# Redesigning a minibinder against a bleomycin resistance protein

Target, a bleomycin resistance protein from the PVC group (possibly one domain of it): MPPRLNLVVLRSADLDVAEKFYCALGLQFDRHAHGKGPVHLASENAGQVFEIYPLGEHDAPTASARVGFVVPSVDDSYAALLAAGGKSVSPPKDSPWGRRAVVADPDGHRVELTQ

Starting binder, 83 residues: NGKPITDEERERLLRRLKRLIFDIEDEGLDTSAGKELAAVAIESETFEEALAAVEQLVEFAKKLDSREMEERFAEIVRELEAQ

Co-folded model of the target and the binder:
């Protein structure tokens, strides 16, 4: 069987702001720590884990990363993400390969929405 | 260049063209014509037909004054010509 992607980790300057943004997609987060590590956000669905760690002064940012979510409605999720502090990169548009939009999260990560 | 495109070759072409079109869209440029041309290229039955459509994508990128995208489409043209 091919390997499955099971973990994505992003860093955020403000976990409260980031949580508000990603909760607008319907994600739910717990806050916890592993060993000596910092308190971070974790959202798990079907064995896939999306984590958001604090971006400290000496950490490398992750803002060049892109993540994608398949959502029931690109238009609804796009609007919800903008209302939750996102910044538009590409408004919802049709293509031969489906409807798509892109929103930057509060830390600059590009979030791609498809349906 | 009347050589038939296999399903695997079509999937590879789709992934490359779709990424390029979306990169242009994310720059805030109008991709309407590009999306139509990419669909034509992907639905082509032969390499000759696909090549013709991707050559039009090079012209599409030129009209957008995007040298980077023009070269990325031209690379695909050269790969199709080598088939």
């Amino acid at each position: 069987m091919p390997p499955r992607l099971n973990l994505v980790v992003l860093r955020s300057a403000d976990l409260d702001v980031a949580e508000k943004f990603y909760c607008a997609l319907g994600l739910q987060f717990d806050r916890h720590a592993h060993g000596k590590g910092p308190v971070h956000l974790a959202s798990e669905n079907a064995g896939q884990v999306f984590e958001i760690y604090p971006l400290g002064e000496h950490d490398a940012p992750t803002a060049s990363a892109r993540v994608g979510f398949v959502v029931p409605s690109v238009d609804d999720s796009y609007a919800a993400l903008l209302a939750a502090g996102g910044k538009s990169v590409s408004p919802p548009k049709d293509s031969p390969w489906g409807r798509r939009a892109v929103v930057a999260d509060p830390d600059g990560h590009r979030v791609e929405l498809t349906q | 260049n009347g050589k038939p495109i296999t399903d695997e070759e079509r999937e590879r072409l789709l992934r490359r063209l779709k990424r390029l079109i979306f990169d242009i869209e994310d720059e805030g440029l109008d991709t309407s014509a590009g999306k139509e041309l990419a669909a034509v290229a992907i639905e082509s039955e032969t390499f000759e037909e696909a090549l013709a459509a991707v050559e039009q994508l090079v012209e599409f990128a030129k009209k957008l004054d995007s040298r980077e995208m023009e070269e990325r489409f031209a690379e695909i043209v050269r790969e199709l010509e080598a088939q």

The site combined a target loop, carrying K93, D94, S95, P96, W97 and R100, with nearby strand residues such as R66 and V89. The binder's L14, K18, I21 and F22 in helix 1 and A38 in helix 2 surrounded the target's W97. Binder E25 formed a salt bridge with R100, and D26 paired with R66 and R100. From helix 2, K35 and A39 rested against P96.

All structures and binding effects here were computed, and none were measured. Each design was built on the running best and compared with it.

## The helices around the target's W97 loop

L14V+I21L was predicted to weaken binding to the target. Both helix 1 positions still touched the target's W97, while binder E25 lost its packing against K93. A shorter valine and a differently branched leucine may have fitted the indole ring less well, though the contacts showed little difference.

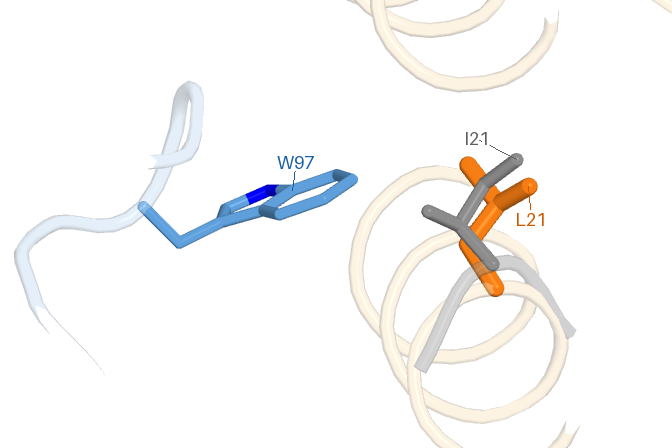
I21L beside W97, with the old side chain in gray, the new one in orange and the target in blue. Only one of the repeated predictions is pictured each time, with dashes for its possible hydrogen bonds; the text goes by what most predictions agree on, which may be fewer bonds.

With F22W+K35F, predicted binding went down. The larger ring at 22 kept the target's W97 and R100 but lost S95. Phenylalanine at 35 reached W97, yet could not make the lysine's hydrogen bond to the D94 backbone. Extra aromatic surface apparently did not make up for the losses.

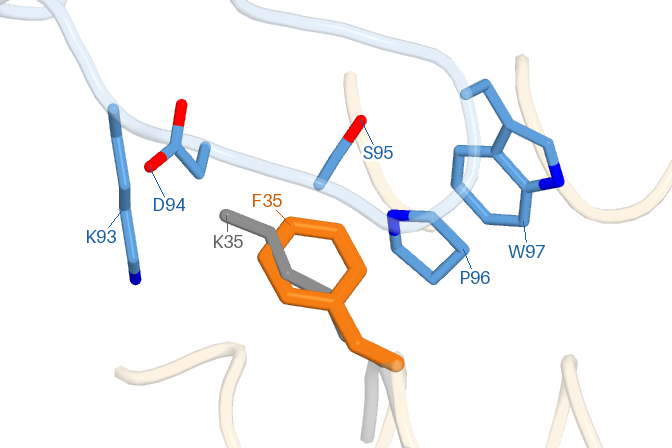
K35F and the target loop from K93 to W97.

With K35R+A39Y, the binder's modelled hold on the target loosened. Arginine kept the bond to the target's D94 backbone, but left P96 and put positive charge near K93. The tyrosine added a hydrogen bond to the S95 backbone. Charge repulsion may have outweighed that gain, or the ring may have been too bulky.

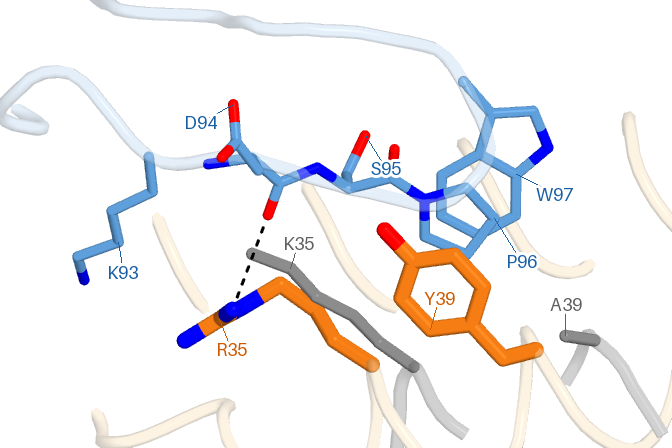
K35R+A39Y with target residues K93 to W97.

F22Y+K35L lowered the predicted affinity. Tyrosine traded packing against the target's S95 for a hydrogen bond to it, still touching W97 and R100. Leucine stayed against S95 and P96 but had no side-chain donor for D94. Either replacement could have been responsible, and the starting binder remained the running best.

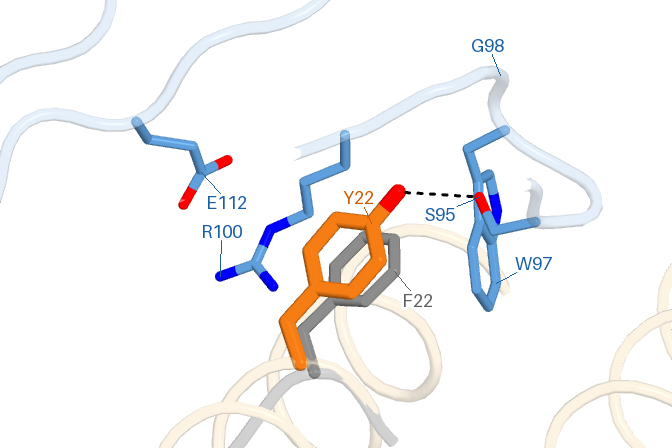
F22Y among the target's S95, W97 and R100.

## The target's arginines and the face of helix 2

For D26K+I42E, predicted binding fell sharply, and the binder could not be placed reliably. D26 had paired with the target's R66 and R100, so a lysine there would probably be repelled. I42 had only grazed W97, but a charge beside that ring may also have been costly.

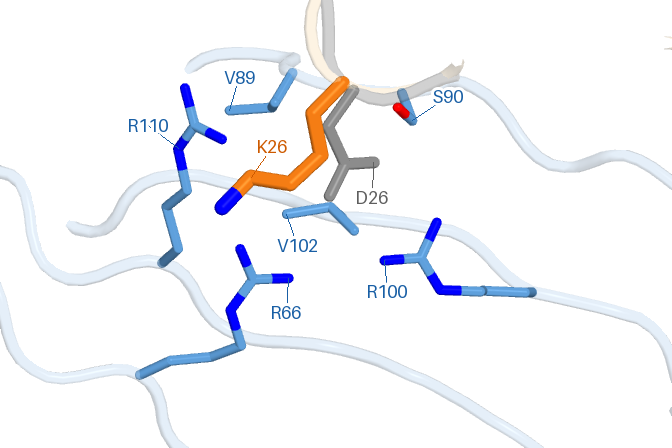
D26K laid onto the earlier design's pose, near the target's R66, V89 and R100.

With A39V+I42T, the predicted hold tightened. In helix 2, valine kept alanine's contact with the target's P96 and also reached W97, while threonine made no lasting contact. A modest increase in nonpolar bulk plausibly filled space beside the loop, although the two replacements were not separated. Binder K35 gained W97 and lost its bond to D94. This design became the running best.

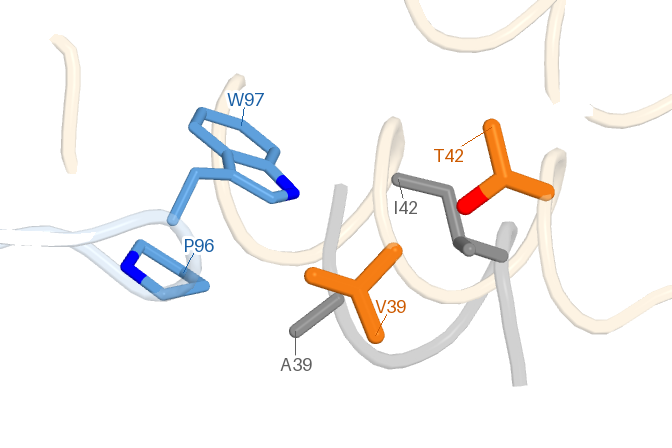
A39V+I42T beside the target's P96 and W97.

## The middle of helix 1

F22Y+E25L was predicted to weaken binding greatly, and gave no dependable model of the complex. In the running best, F22 lay against the target's S95, W97 and R100, and E25 paired with K93 and R100. Leucine could form no such salt bridges, and tyrosine had already appeared in a weaker design, so both were suspect.

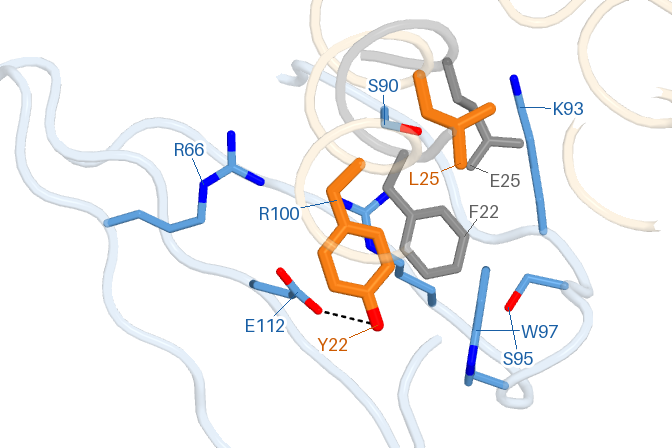
F22Y+E25L with the target's K93, S95, W97 and R100.

Under F22R+D23E, expected binding dropped steeply, again with an uncertain pose. Arginine replaced the ring lying on the target's W97 with a positive charge that would sit near R100, a likely mismatch. D23 had paired with R66, and glutamate kept that charge on a longer side chain.

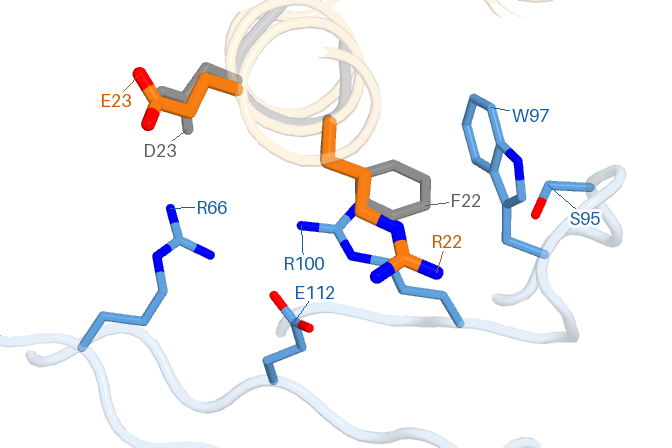
F22R+D23E near the target's R66, W97 and R100.

## The ends of the helices

With D7P+K35E, the modelled hold grew tighter. Position 7, early in helix 1, had no steady target contact before or after. In helix 2, glutamate lay against the target's P96 and W97 as lysine had. Elsewhere, binder T31 gained a hydrogen bond to K93, and I21 regained the W97 contact it had lost with A39V+I42T.

Reversing the charge may have suited a site rich in lysine and arginine, though E35 formed no salt bridge. Proline might also have helped by stiffening the start of its helix. Both replacements were carried into the new running best.

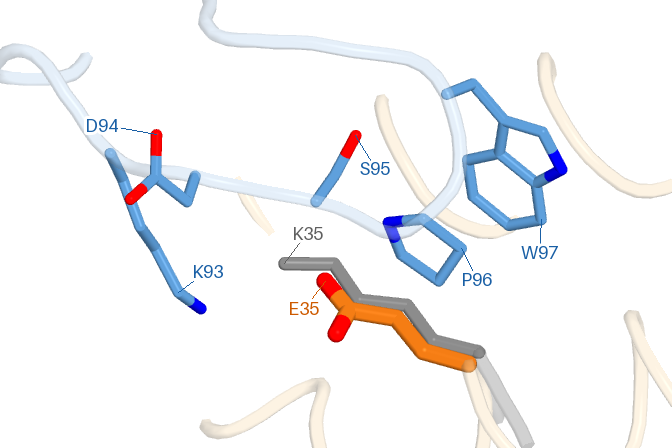
K35E against the target loop from K93 to W97.

## Side chains facing the target's W97 and R100

L14Y+F22L greatly reduced predicted binding. Tyrosine still touched the target's W97, and leucine still touched W97 and R100, so the contacts did not explain the drop. One possibility is that a flat ring fitted better at 22 and an aliphatic side chain at 14.

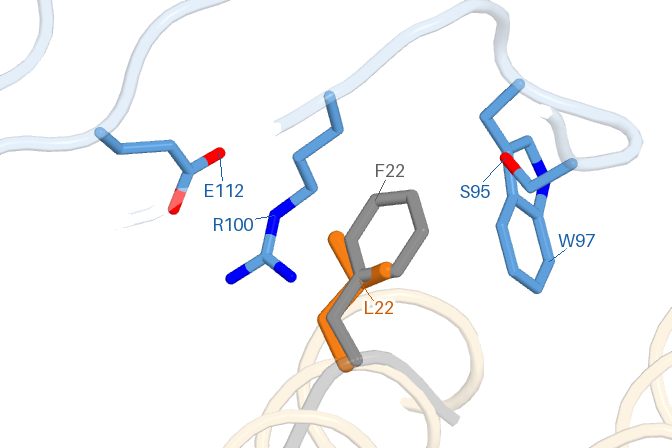
F22L with the target's S95, W97 and R100.

With K18L+E25D, computed binding went far down. Leucine kept the lysine's contact with the target's W97. Aspartate retained the R100 salt bridge and added bonds to K93 and S90. However, binder I21 lost W97, D26 lost a hydrogen bond to S90, and T31 lost K93. The shorter acid may have gained its partners at its neighbours' expense.

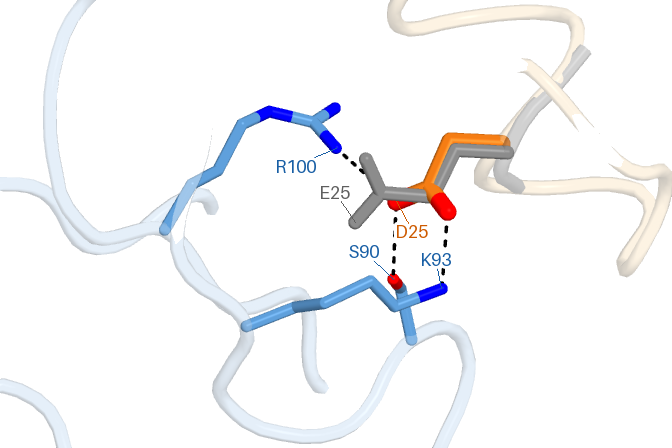
E25D among the target's S90, K93 and R100.

With K18Y+D23Y, the predicted hold loosened markedly, leaving no trustworthy pose. K18 had lain along the target's W97, and D23 had paired with R66. The tyrosines removed that charge pair and added bulk to helix 1, either of which could have upset the fit.

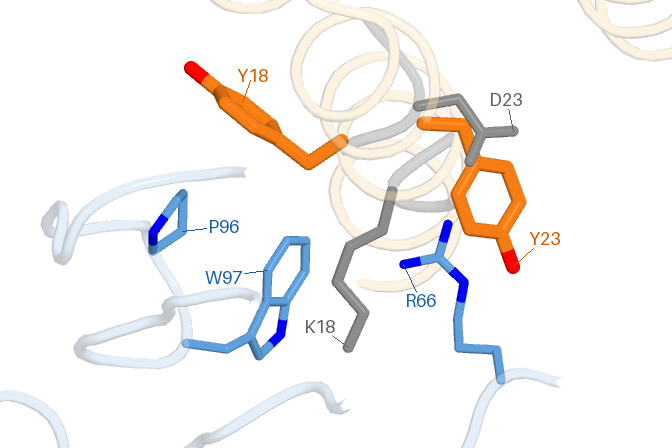
K18Y+D23Y near the target's R66, P96 and W97.

D23W+E35W was predicted to weaken binding severely, and the binder's placement was again unresolved. The acid facing the target's R66 was gone, as was the one lying on P96 and W97. Large, neutral indoles probably suited this positively charged site poorly.

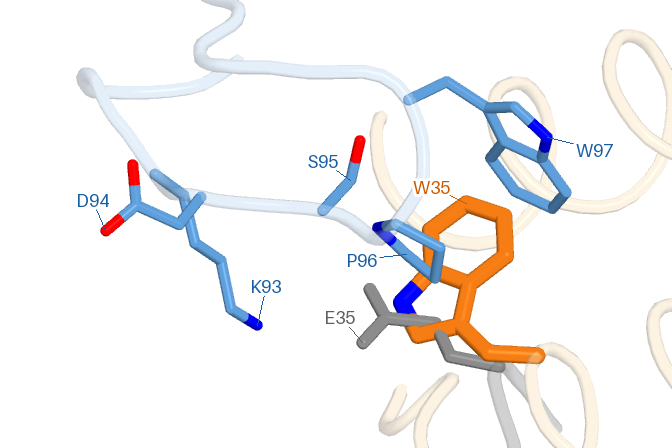
E35W beside target residues K93 to W97.

For E25R+A38G, predicted binding stayed about where it was. Arginine gave up the salt bridge and sat near the target's like-charged K93 and R100, but packed against K93 and hydrogen-bonded to the D94 backbone. Glycine only brushed W97, which alanine had rested on. The arginine's new contacts may have offset the losses, so an acid at 25 did not appear indispensable. The running best was retained.

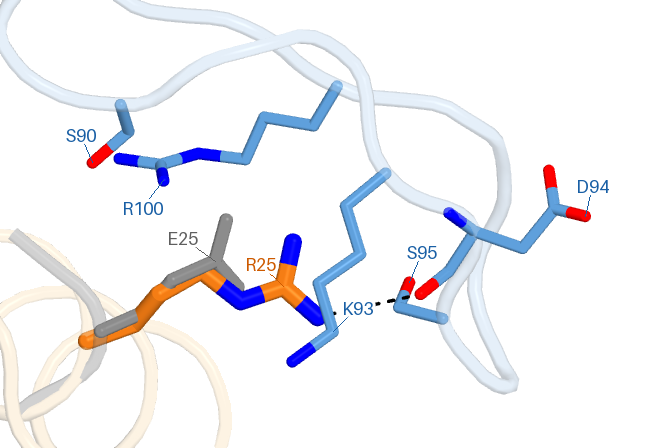
E25R with the target's K93, D94 and R100.

## Helix 3 and a binder loop

With A52V+D65G, the modelled hold was essentially unchanged. Binder positions 52, in helix 3, and 65, in a loop, had no steady target contact in either form, which probably explains the indifference. Neither replacement was kept.

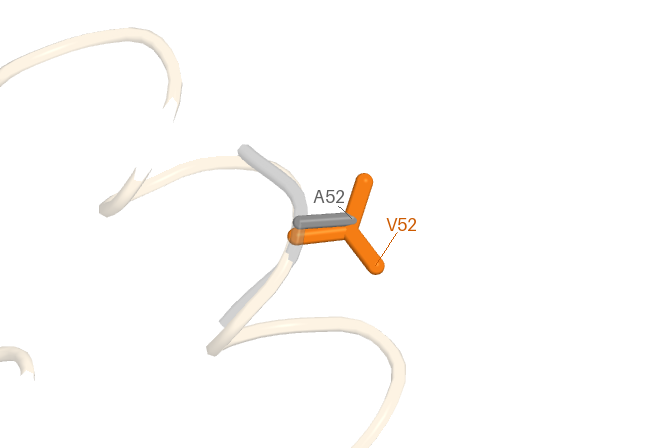
A52V, with no target residue close enough to be drawn.

## Binder positions 25, 35 and 38 along the target loop

E25K+E35D weakened predicted binding by a large margin. Lysine lost the salt bridge to the target's R100 and only skimmed S90, D94 and S95, without the backbone bond arginine had made. Aspartate kept P96 but no longer reached W97, suggesting that length mattered at 35 as well as charge. The hydrogen bonds from binder D26 and T31 also disappeared.

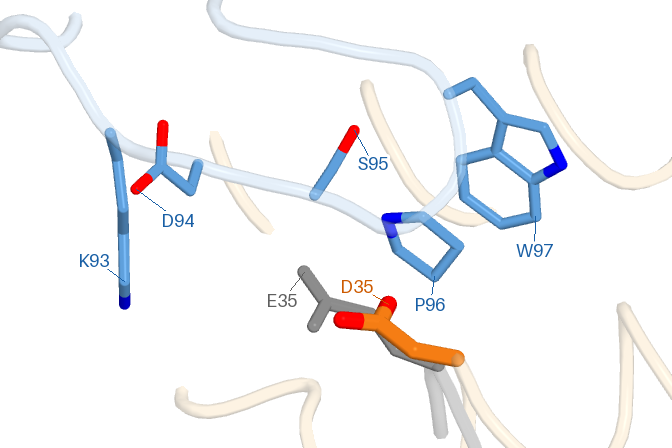
E35D and the target loop from K93 to W97.

With E35N+A38F, expected binding fell a long way. The short asparagine likewise touched the target's P96 but not W97. Phenylalanine stayed on W97 in alanine's place and may have crowded it, since binder L14 lost that contact. D26 gained a salt bridge to the target's R110, but its bond to S90 and T31's bond to K93 were lost.

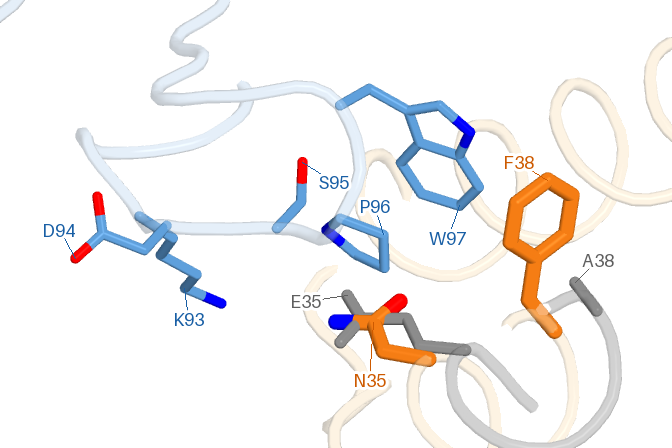
E35N+A38F beside the target's P96 and W97.

With E25Q+E35H, the computed hold became much looser. Glutamine reduced the salt bridge with the target's R100 to a hydrogen bond, while histidine preserved the packing on P96 and W97. Binder I21 lost W97, and T31 lost K93. Removing negative charge from both positions probably reduced attraction to the site.

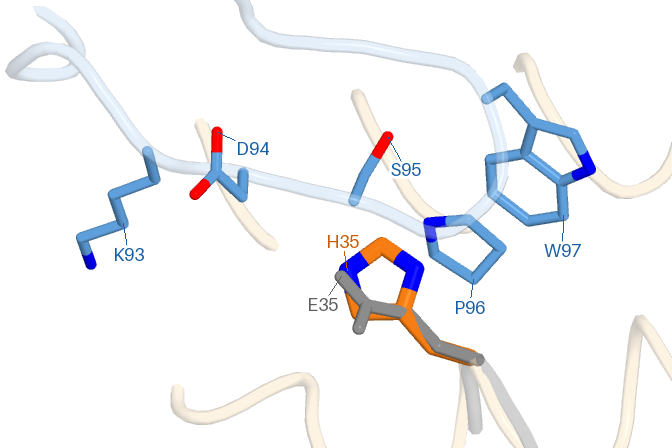
E35H with target residues K93 to W97.

E25D+E35Q was predicted to weaken binding. Aspartate again bonded to the target's S90, K93 and R100, and again binder D26 and T31 lost their hydrogen bonds. Glutamine matched glutamate's reach to P96 and W97 but lacked its charge. The drop was smaller than with K18L+E25D, though the shared aspartate's own effect remained unknown.

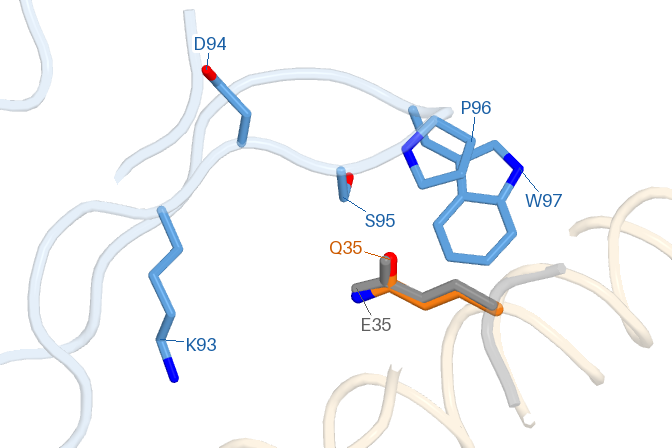
E35Q against the target loop from K93 to W97.

## What the target wants from a binder

The best design overall carried D7P+K35E+A39V+I42T. It had a confidently modelled interface and was predicted to bind far better than the starting binder.

Final sequence: NGKPITPEERERLLRRLKRLIFDIEDEGLDTSAGEELAVVATESETFEEALAAVEQLVEFAKKLDSREMEERFAEIVRELEAQ

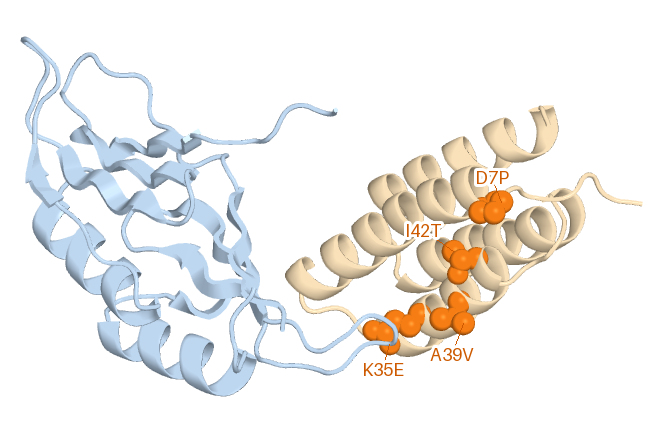
The whole final complex, with the target in pale blue, the binder in pale orange and the side chains that differ from the start as orange spheres.

Every replacement came paired with another, so the preferences at single positions are inferences. The predictions favor a close, largely nonpolar fit around the target's W97 and P96. Binder L14, I21 and the long side chain of K18 provided it, along with phenylalanine at 22, a small residue at 38 and valine at 39. Every design that replaced F22 was predicted to be weaker.

Around that core, the predictions favor acids facing the target's arginines: D23 for R66, and E25 and D26 for R100. Position 25 allowed an exception, arginine in combination with A38G. At 35 they favor glutamate, which combined negative charge with enough length to reach both P96 and W97. Binder T31's hydrogen bond to K93 was also lost in many weaker designs, although one design held level without it.

The models argue against new aromatic bulk at 14, 18, 23, 35, 38 or 39, positive charge at 22 or 26, and shorter side chains at 25 or 35. They also caution against trusting a new hydrogen bond or salt bridge alone, since several designs gained one while losing neighbouring contacts and predicted affinity.